Researcher: The target is an acyl carrier protein from Sphingomonadales: MTRDIESVVVEAIRKVAKLVDRDTALTRDTALIEEQLLDSIELLQLVMELEKAYGIEIPLEELAPENFADIGALARLVCRHLGGRAPER

The starting nanobody, numbered sequentially along its chain, is: EVQLVESGGGLVQPGGSLRLSCAASGYTVRNYVNGWYRQAPGKGREFVAAIFPEGWTLYADSVKGRFTISRDNSKNTVYLQMNSLRAEDTAVYYCAAIGVRRRGQLYWGQGTQVTVSS

This is the structural model for those sequences.
Amino acid sequence: MTRDIESVVVEAIRKVAKLVDRDTALTRDTALIEEQLLDSIELLQLVMELEKAYGIEIPLEELAPENFADIGALARLVCRHLGGRAPER
Amino acid sequence: EVQLVESGGGLVQPGGSLRLSCAASGYTVRNYVNGWYRQAPGKGREFVAAIFPEGWTLYADSVKGRFTISRDNSKNTVYLQMNSLRAEDTAVYYCAAIGVRRRGQLYWGQGTQVTVSS
Repeated sequence: MTRDIESVVVEAIRKVAKLVDRDTALTRDTALIEEQLLDSIELLQLVMELEKAYGIEIPLEELAPENFADIGALARLVCRHLGGRAPER
Repeated sequence: EVQLVESGGGLVQPGGSLRLSCAASGYTVRNYVNGWYRQAPGKGREFVAAIFPEGWTLYADSVKGRFTISRDNSKNTVYLQMNSLRAEDTAVYYCAAIGVRRRGQLYWGQGTQVTVSS
């Protein structure tokens, strides 16, 4: 379903998160907020990495706790927007 | 031009309270992620709190239950209410704004000193 997207999400987290190294276990059920893996700058950098990777625009109203609960939730958010490519550029 | 001006810092006793303000211009606080970061002497800048466009708030574990971020859209101002202050809260506090749709443009204020000392 979203396995390939989940892998891209994991890679993006490793790029932006100071507290995440290559030994940090990241699975679809990893809680992003509750485990304090990301601060607010990193969370937005993660969103921008995903927008760039897929050529999409994630609406402001999607920046909500349910969409960042875990890696799976974030992957599903990305998946919902793949057909709604932003007109920017 | 985006500008962020912090105020409200000062010297306070342990257990005391301060309210920091961040007056923003050049953007609408409602449309950005606004946050507070702090930097103690000899340490890196550390996340404190953020408020998202739809009202979602995030806090560092070290300040949860003591600090509250808020905003007043009519004054285009972001606040940090700091209660139950401790010596380890001593730092320069910086307001930050991050544009979601402008490729993550990051803006910082100049900082306001908070000193917690008995």

Modeller: All structures and binding effects here, however plausible, are predictions rather than measurements.

Researcher: The first round changes the binder's N to R at position 31, P to V at 53 and L to P at 106. Does binding improve?

Modeller: Yes, predicted binding improves greatly, making this the incumbent on which further mutations build. V53 keeps proline's contact with target L60 and adds E61. Position 31 still grazes target L60, and 106 still meets I41. Binder Y32 settles against target L60, while binder V100 loses its contacts. No single mutation can take the credit.

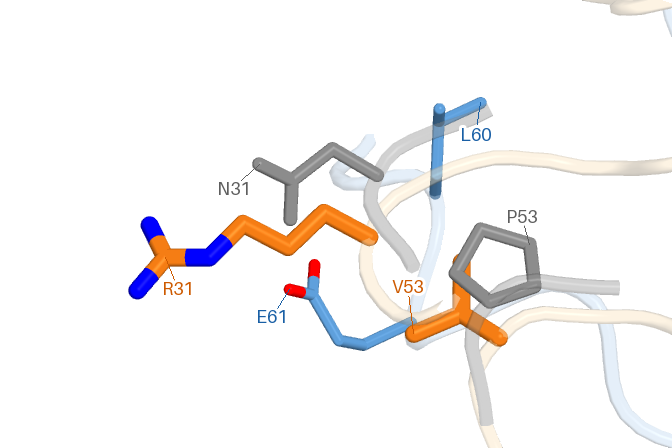
P to V at position 53 and N to R at 31, with old side chains gray, new ones orange and target L60 and E61 blue. Each close-up shows one of several predicted models, with close polar atoms joined by dashes; some don't hold up in repeat predictions, and the text doesn't count them.

Researcher: Is R to N at position 31, with Y to A at 32 and G to D at 99, beneficial, detrimental or neutral?

Modeller: Detrimental, by prediction, so the incumbent stays. Alanine loses the tyrosine's packing against target L60, which position 31 only brushes either way. D99 rests on target L44, where a charge beside a hydrophobic side chain may be costly.

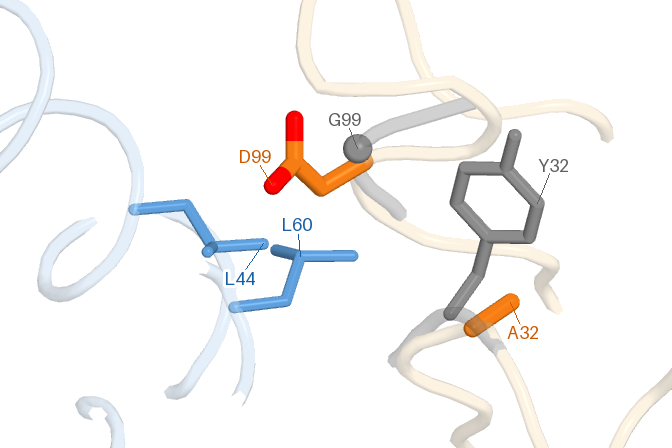
G to D at position 99 and Y to A at 32, with target L44 and L60.

Researcher: Does F to L at position 52, with E to Y at 54, gain binding?

Modeller: No, it is expected to lose heavily and is dropped. In the incumbent, F52 lies against target S40, L43 and L63, and E54 against target E61. The variant cannot be placed reliably, so a need for the phenyl ring is only an inference.

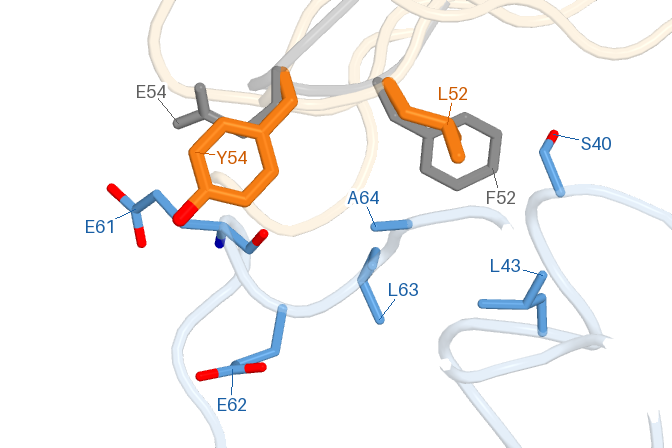
E to Y at position 54 and F to L at 52, overlaid on the incumbent's pose near target L43, E61 and L63.

Researcher: How do Y to V at position 32, V to Y at 53 and R to K at 102 affect the favourability of binding?

Modeller: It falls sharply in the model, and the incumbent holds. Binder Y32 and V53 normally cover target L60, while R102 forms a salt bridge with target E51 and a hydrogen bond to the target's I58 backbone. Lysine keeps the charge with fewer bonding options, but without a dependable structure the cause stays open.

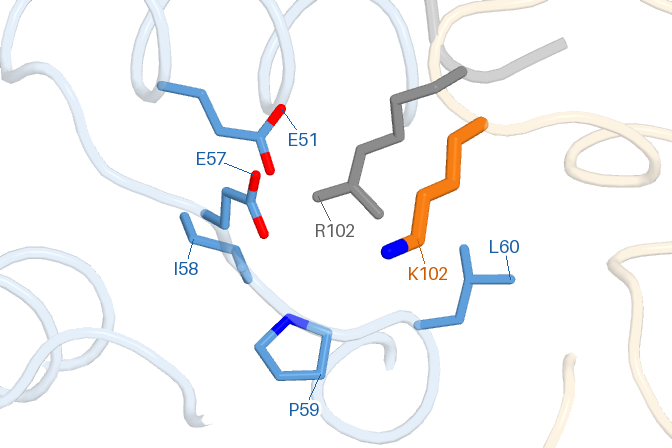
R to K at position 102, with target E51, E57 and I58.

Researcher: Does Y to H at position 32, with E to P at 54, improve on the incumbent?

Modeller: No, predicted binding is on a par, and neither is kept. Histidine only skims target L60, whereas proline retains target E61 and adds L63. The loss and gain may cancel.

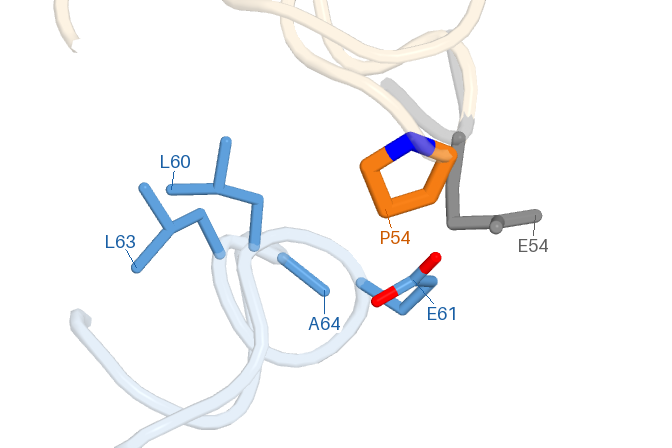
E to P at position 54, with target E61 and L63.

Researcher: Which label fits W to Q at position 56 with P to S at 106?

Modeller: Strongly detrimental, as computed, so both are discarded. W56 spans a largely hydrophobic target patch of I33, L43, L63, A64, P65 and F68, and P106 touches target I41. Polar replacements probably suit these surfaces poorly, though no trustworthy pose emerges.

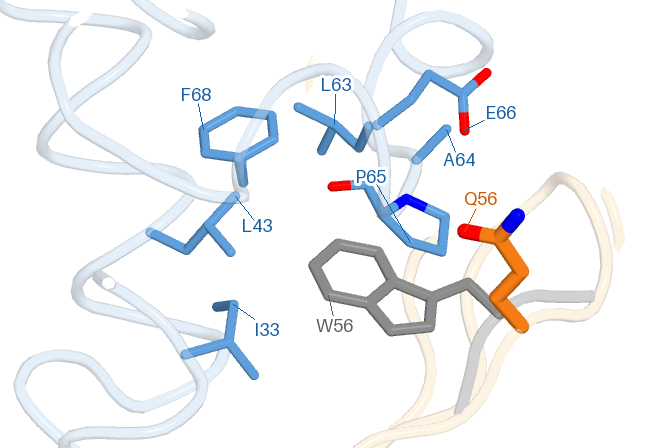
W to Q at position 56, overlaid on the incumbent's pose near target I33, P65 and F68.

Researcher: Is E to V at position 54, with I to L at 98, a gain-of-binding variant?

Modeller: Yes, it gains predicted binding and becomes the incumbent. Valine keeps target E61 and adds A64, and removing a negative charge beside that glutamate may ease repulsion. Proline also removes it without a net gain, however, so charge may not be the whole story. L98 retains target I41 and L44 and adds S40, so either mutation could be responsible.

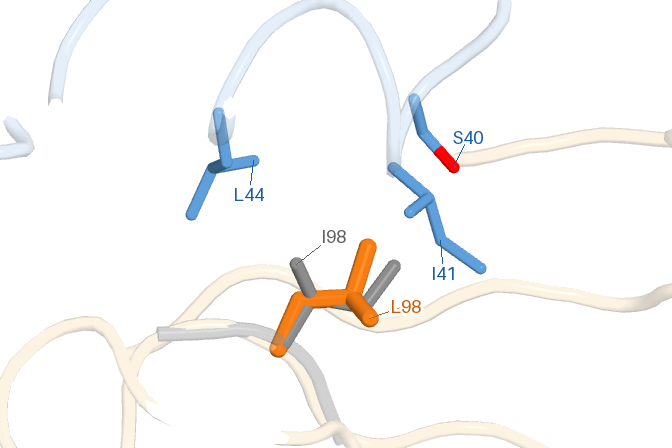
I to L at position 98, with target S40, I41 and L44.

Researcher: What do L to Y at position 58 and Y to T at 59 do to binding favourability?

Modeller: It goes up in the prediction, and both are carried forward. Where leucine reaches only target I33, Y58 also meets Q36, L38, D39 and L43, and hydrogen-bonds to the L38 backbone. A ring with a polar tip seems suited to this mixed surface. Position 59 goes from grazing target Q36 to bonding with it through the binder's backbone.

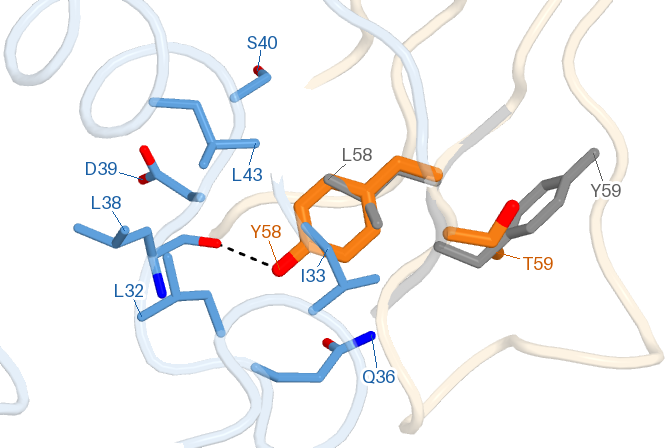
L to Y at position 58 and Y to T at 59, with target I33, Q36 and L38.

Researcher: Does L to I at position 98, with G to R at 99, bind better than the incumbent?

Modeller: No, modelled binding declines steeply, so neither stays. I98 trades target S40 for L44, R99 finds no lasting partner, and binder R102 loses a salt bridge to target E57. Replacing a flexible glycine may reshape the loop.

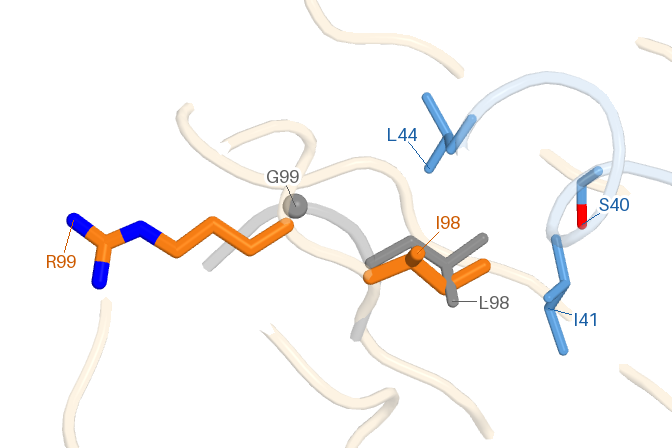
L to I at position 98 and G to R at 99, with target S40, I41 and L44.

Researcher: How would you label Y to E at position 58 with P to M at 106?

Modeller: Severely detrimental in the prediction, leaving the incumbent in place. The binder's position becomes uncertain. Glutamate would replace the tyrosine's broad packing with a negative charge near target D39, though changing the proline against target I41 may also hurt.

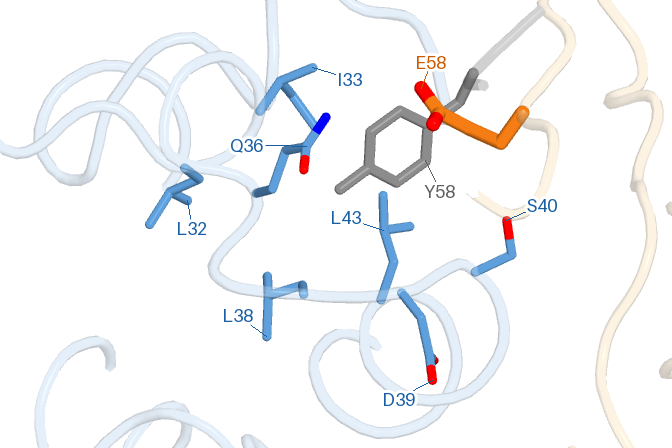
Y to E at position 58, with target I33, L38 and D39.

Researcher: Do V to L at position 33, A to F at 50 and Y to N at 58 gain binding?

Modeller: No, the computed loss is large, and they are rejected. N58 makes only glancing contacts, without the bond to target L38. Binder L33 shifts from target L44 to L63. F50 presses on target S40, which alanine merely grazes, and this crowding may explain why binder Y37 loses hydrogen bonds to target D39 and S40.

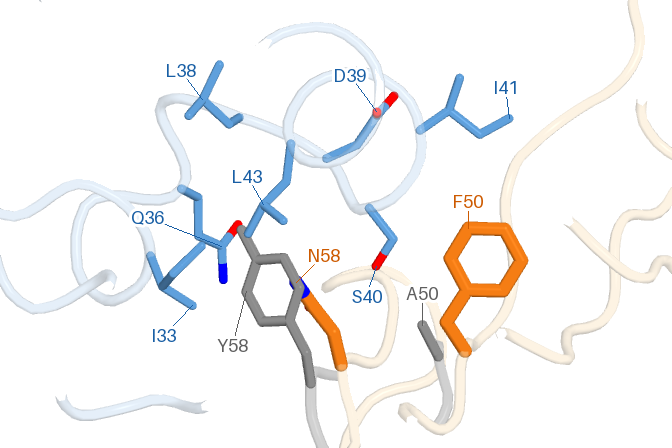
Y to N at position 58 and A to F at 50, with target L38, D39 and S40.

Researcher: How does favourability respond to Y to F at position 58 with L to I at 98?

Modeller: It is predicted to drop sharply, so the incumbent remains. Phenylalanine keeps most of the packing but loses target L43 and the bond to the L38 backbone, suggesting that the hydroxyl matters. Yet I98, again swapping target S40 for L44, could share the blame.

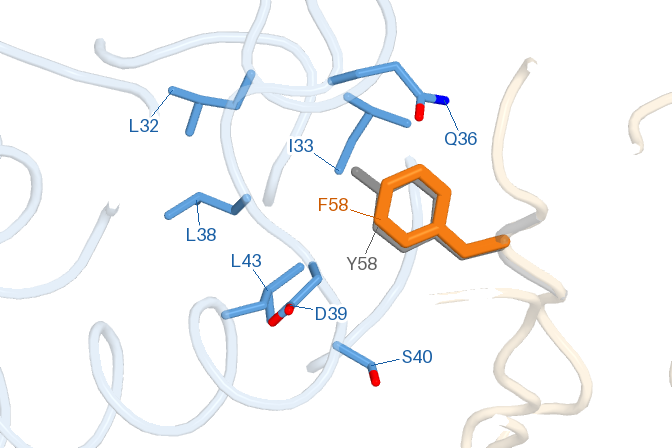
Y to F at position 58, with target L38, D39 and L43.

Researcher: Is binding improved by F to L at position 52 with R to Y at 103?

Modeller: No, expected binding is far weaker, and both are set aside. The incumbent's F52 contacts target L63, and its R103 contacts target M48. No reliable pose explains the loss, although both variants carrying leucine at 52 fare badly.

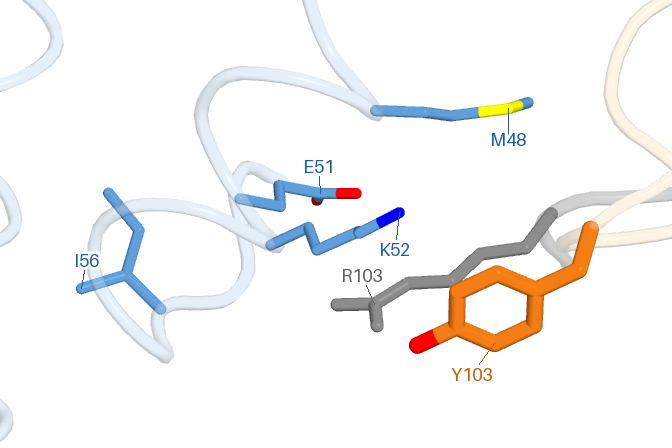
R to Y at position 103, overlaid on the incumbent's pose near target M48 and E51.

Researcher: Is V to P at position 53, with Y to L at 58 and T to Y at 59, beneficial, detrimental or neutral?

Modeller: Detrimental in the model, so these reversions are not adopted. P53 loses target E61, L58 retreats to target I33 alone, and Y59 gives up the backbone bond to target Q36. The thinner contact probably accounts for the decline.

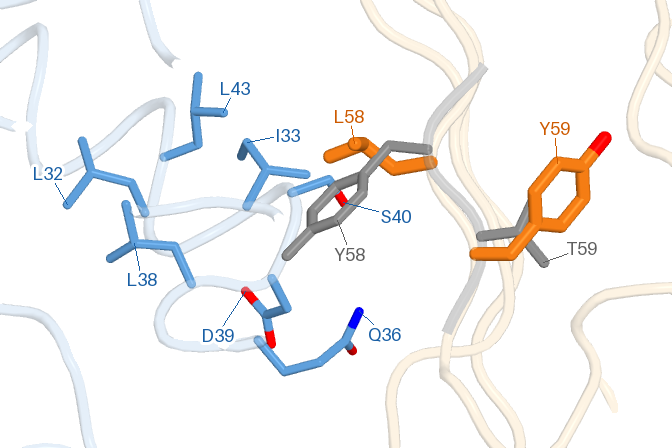
Y to L at position 58 and T to Y at 59, with target I33, Q36 and L38.

Researcher: Should V to I at position 33, with W to R at 56, count as a gain?

Modeller: No, it loses much predicted binding and is dropped. Binder V33 normally touches target L44, and W56 covers the patch around target P65 and F68. Arginine's charge plausibly suits that patch poorly, but the variant's placement is too uncertain to tell.

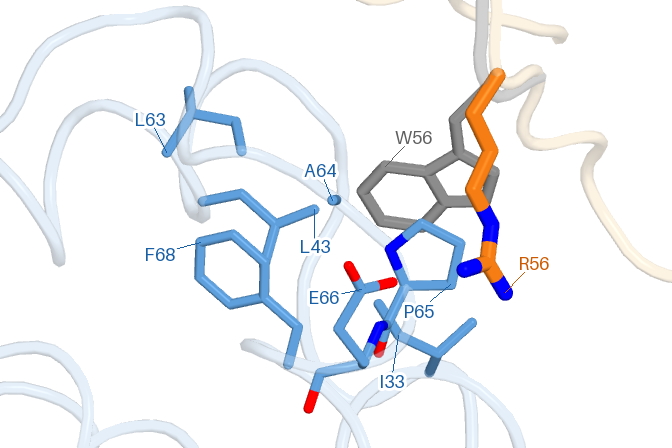
W to R at position 56, overlaid on the incumbent's pose near target L63, P65 and F68.

Researcher: How is favourability affected by Y to E at position 58 with R to W at 103?

Modeller: It goes far down, as computed, and the incumbent stands. W103 preserves arginine's contact with target M48, but E58 retains only target I33, and binder Y37 loses its hydrogen bond to target D39. That points toward position 58 without isolating it.

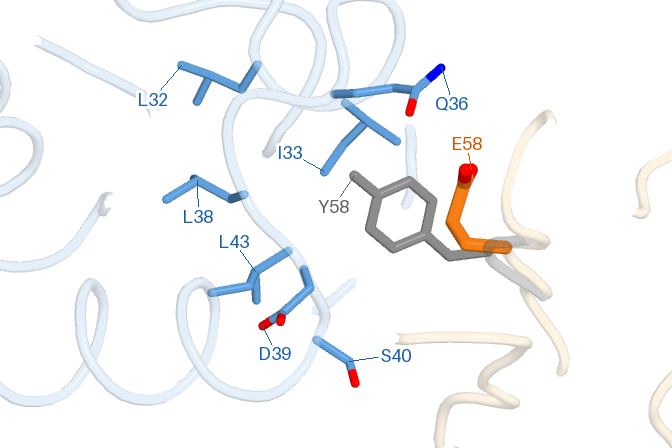
Y to E at position 58, with target I33, Q36 and D39.

Researcher: Which design is best overall?

Modeller: The incumbent from round eight, predicted to bind far better than the start, carries R31, V53, V54, Y58, T59, L98 and P106: EVQLVESGGGLVQPGGSLRLSCAASGYTVRRYVNGWYRQAPGKGREFVAAIFVVGWTYTADSVKGRFTISRDNSKNTVYLQMNSLRAEDTAVYYCAALGVRRRGQPYWGQGTQVTVSS

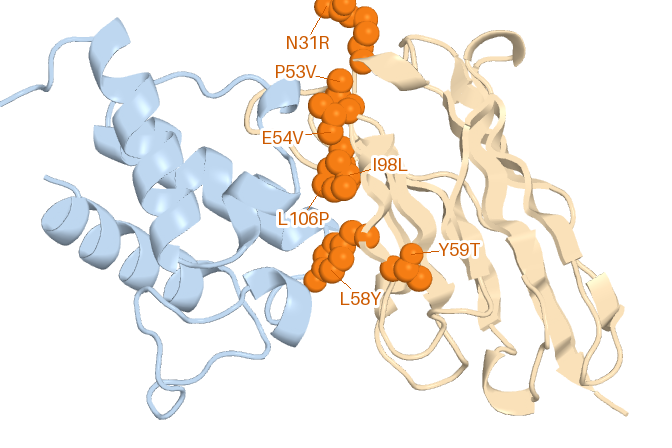
The final complex, with the target pale blue, the binder pale orange and side chains that differ from the start as orange spheres.

Researcher: What does this target want from a binder?

Modeller: The predictions favour aromatic side chains in CDR2: F52 on target L63, W56 across the hydrophobic patch around target F68, and Y58 bonding to the target's L38 backbone. They favour compact, uncharged residues at binder positions 53 and 54, near target L60 and E61. Binder L98, P106 and W108 supply nonpolar packing around target I41, binder Y37 hydrogen-bonds to target D39 and S40, and the binder's positive R102 pairs with target E51 and E57.

Because the mutations come in groups, individual preferences remain inferences. The predictions argue against polar or charged replacements for W56, giving up the tyrosine at 58, leucine at 52, bulk at 50, a return to isoleucine at 98, and charged residues in place of G99.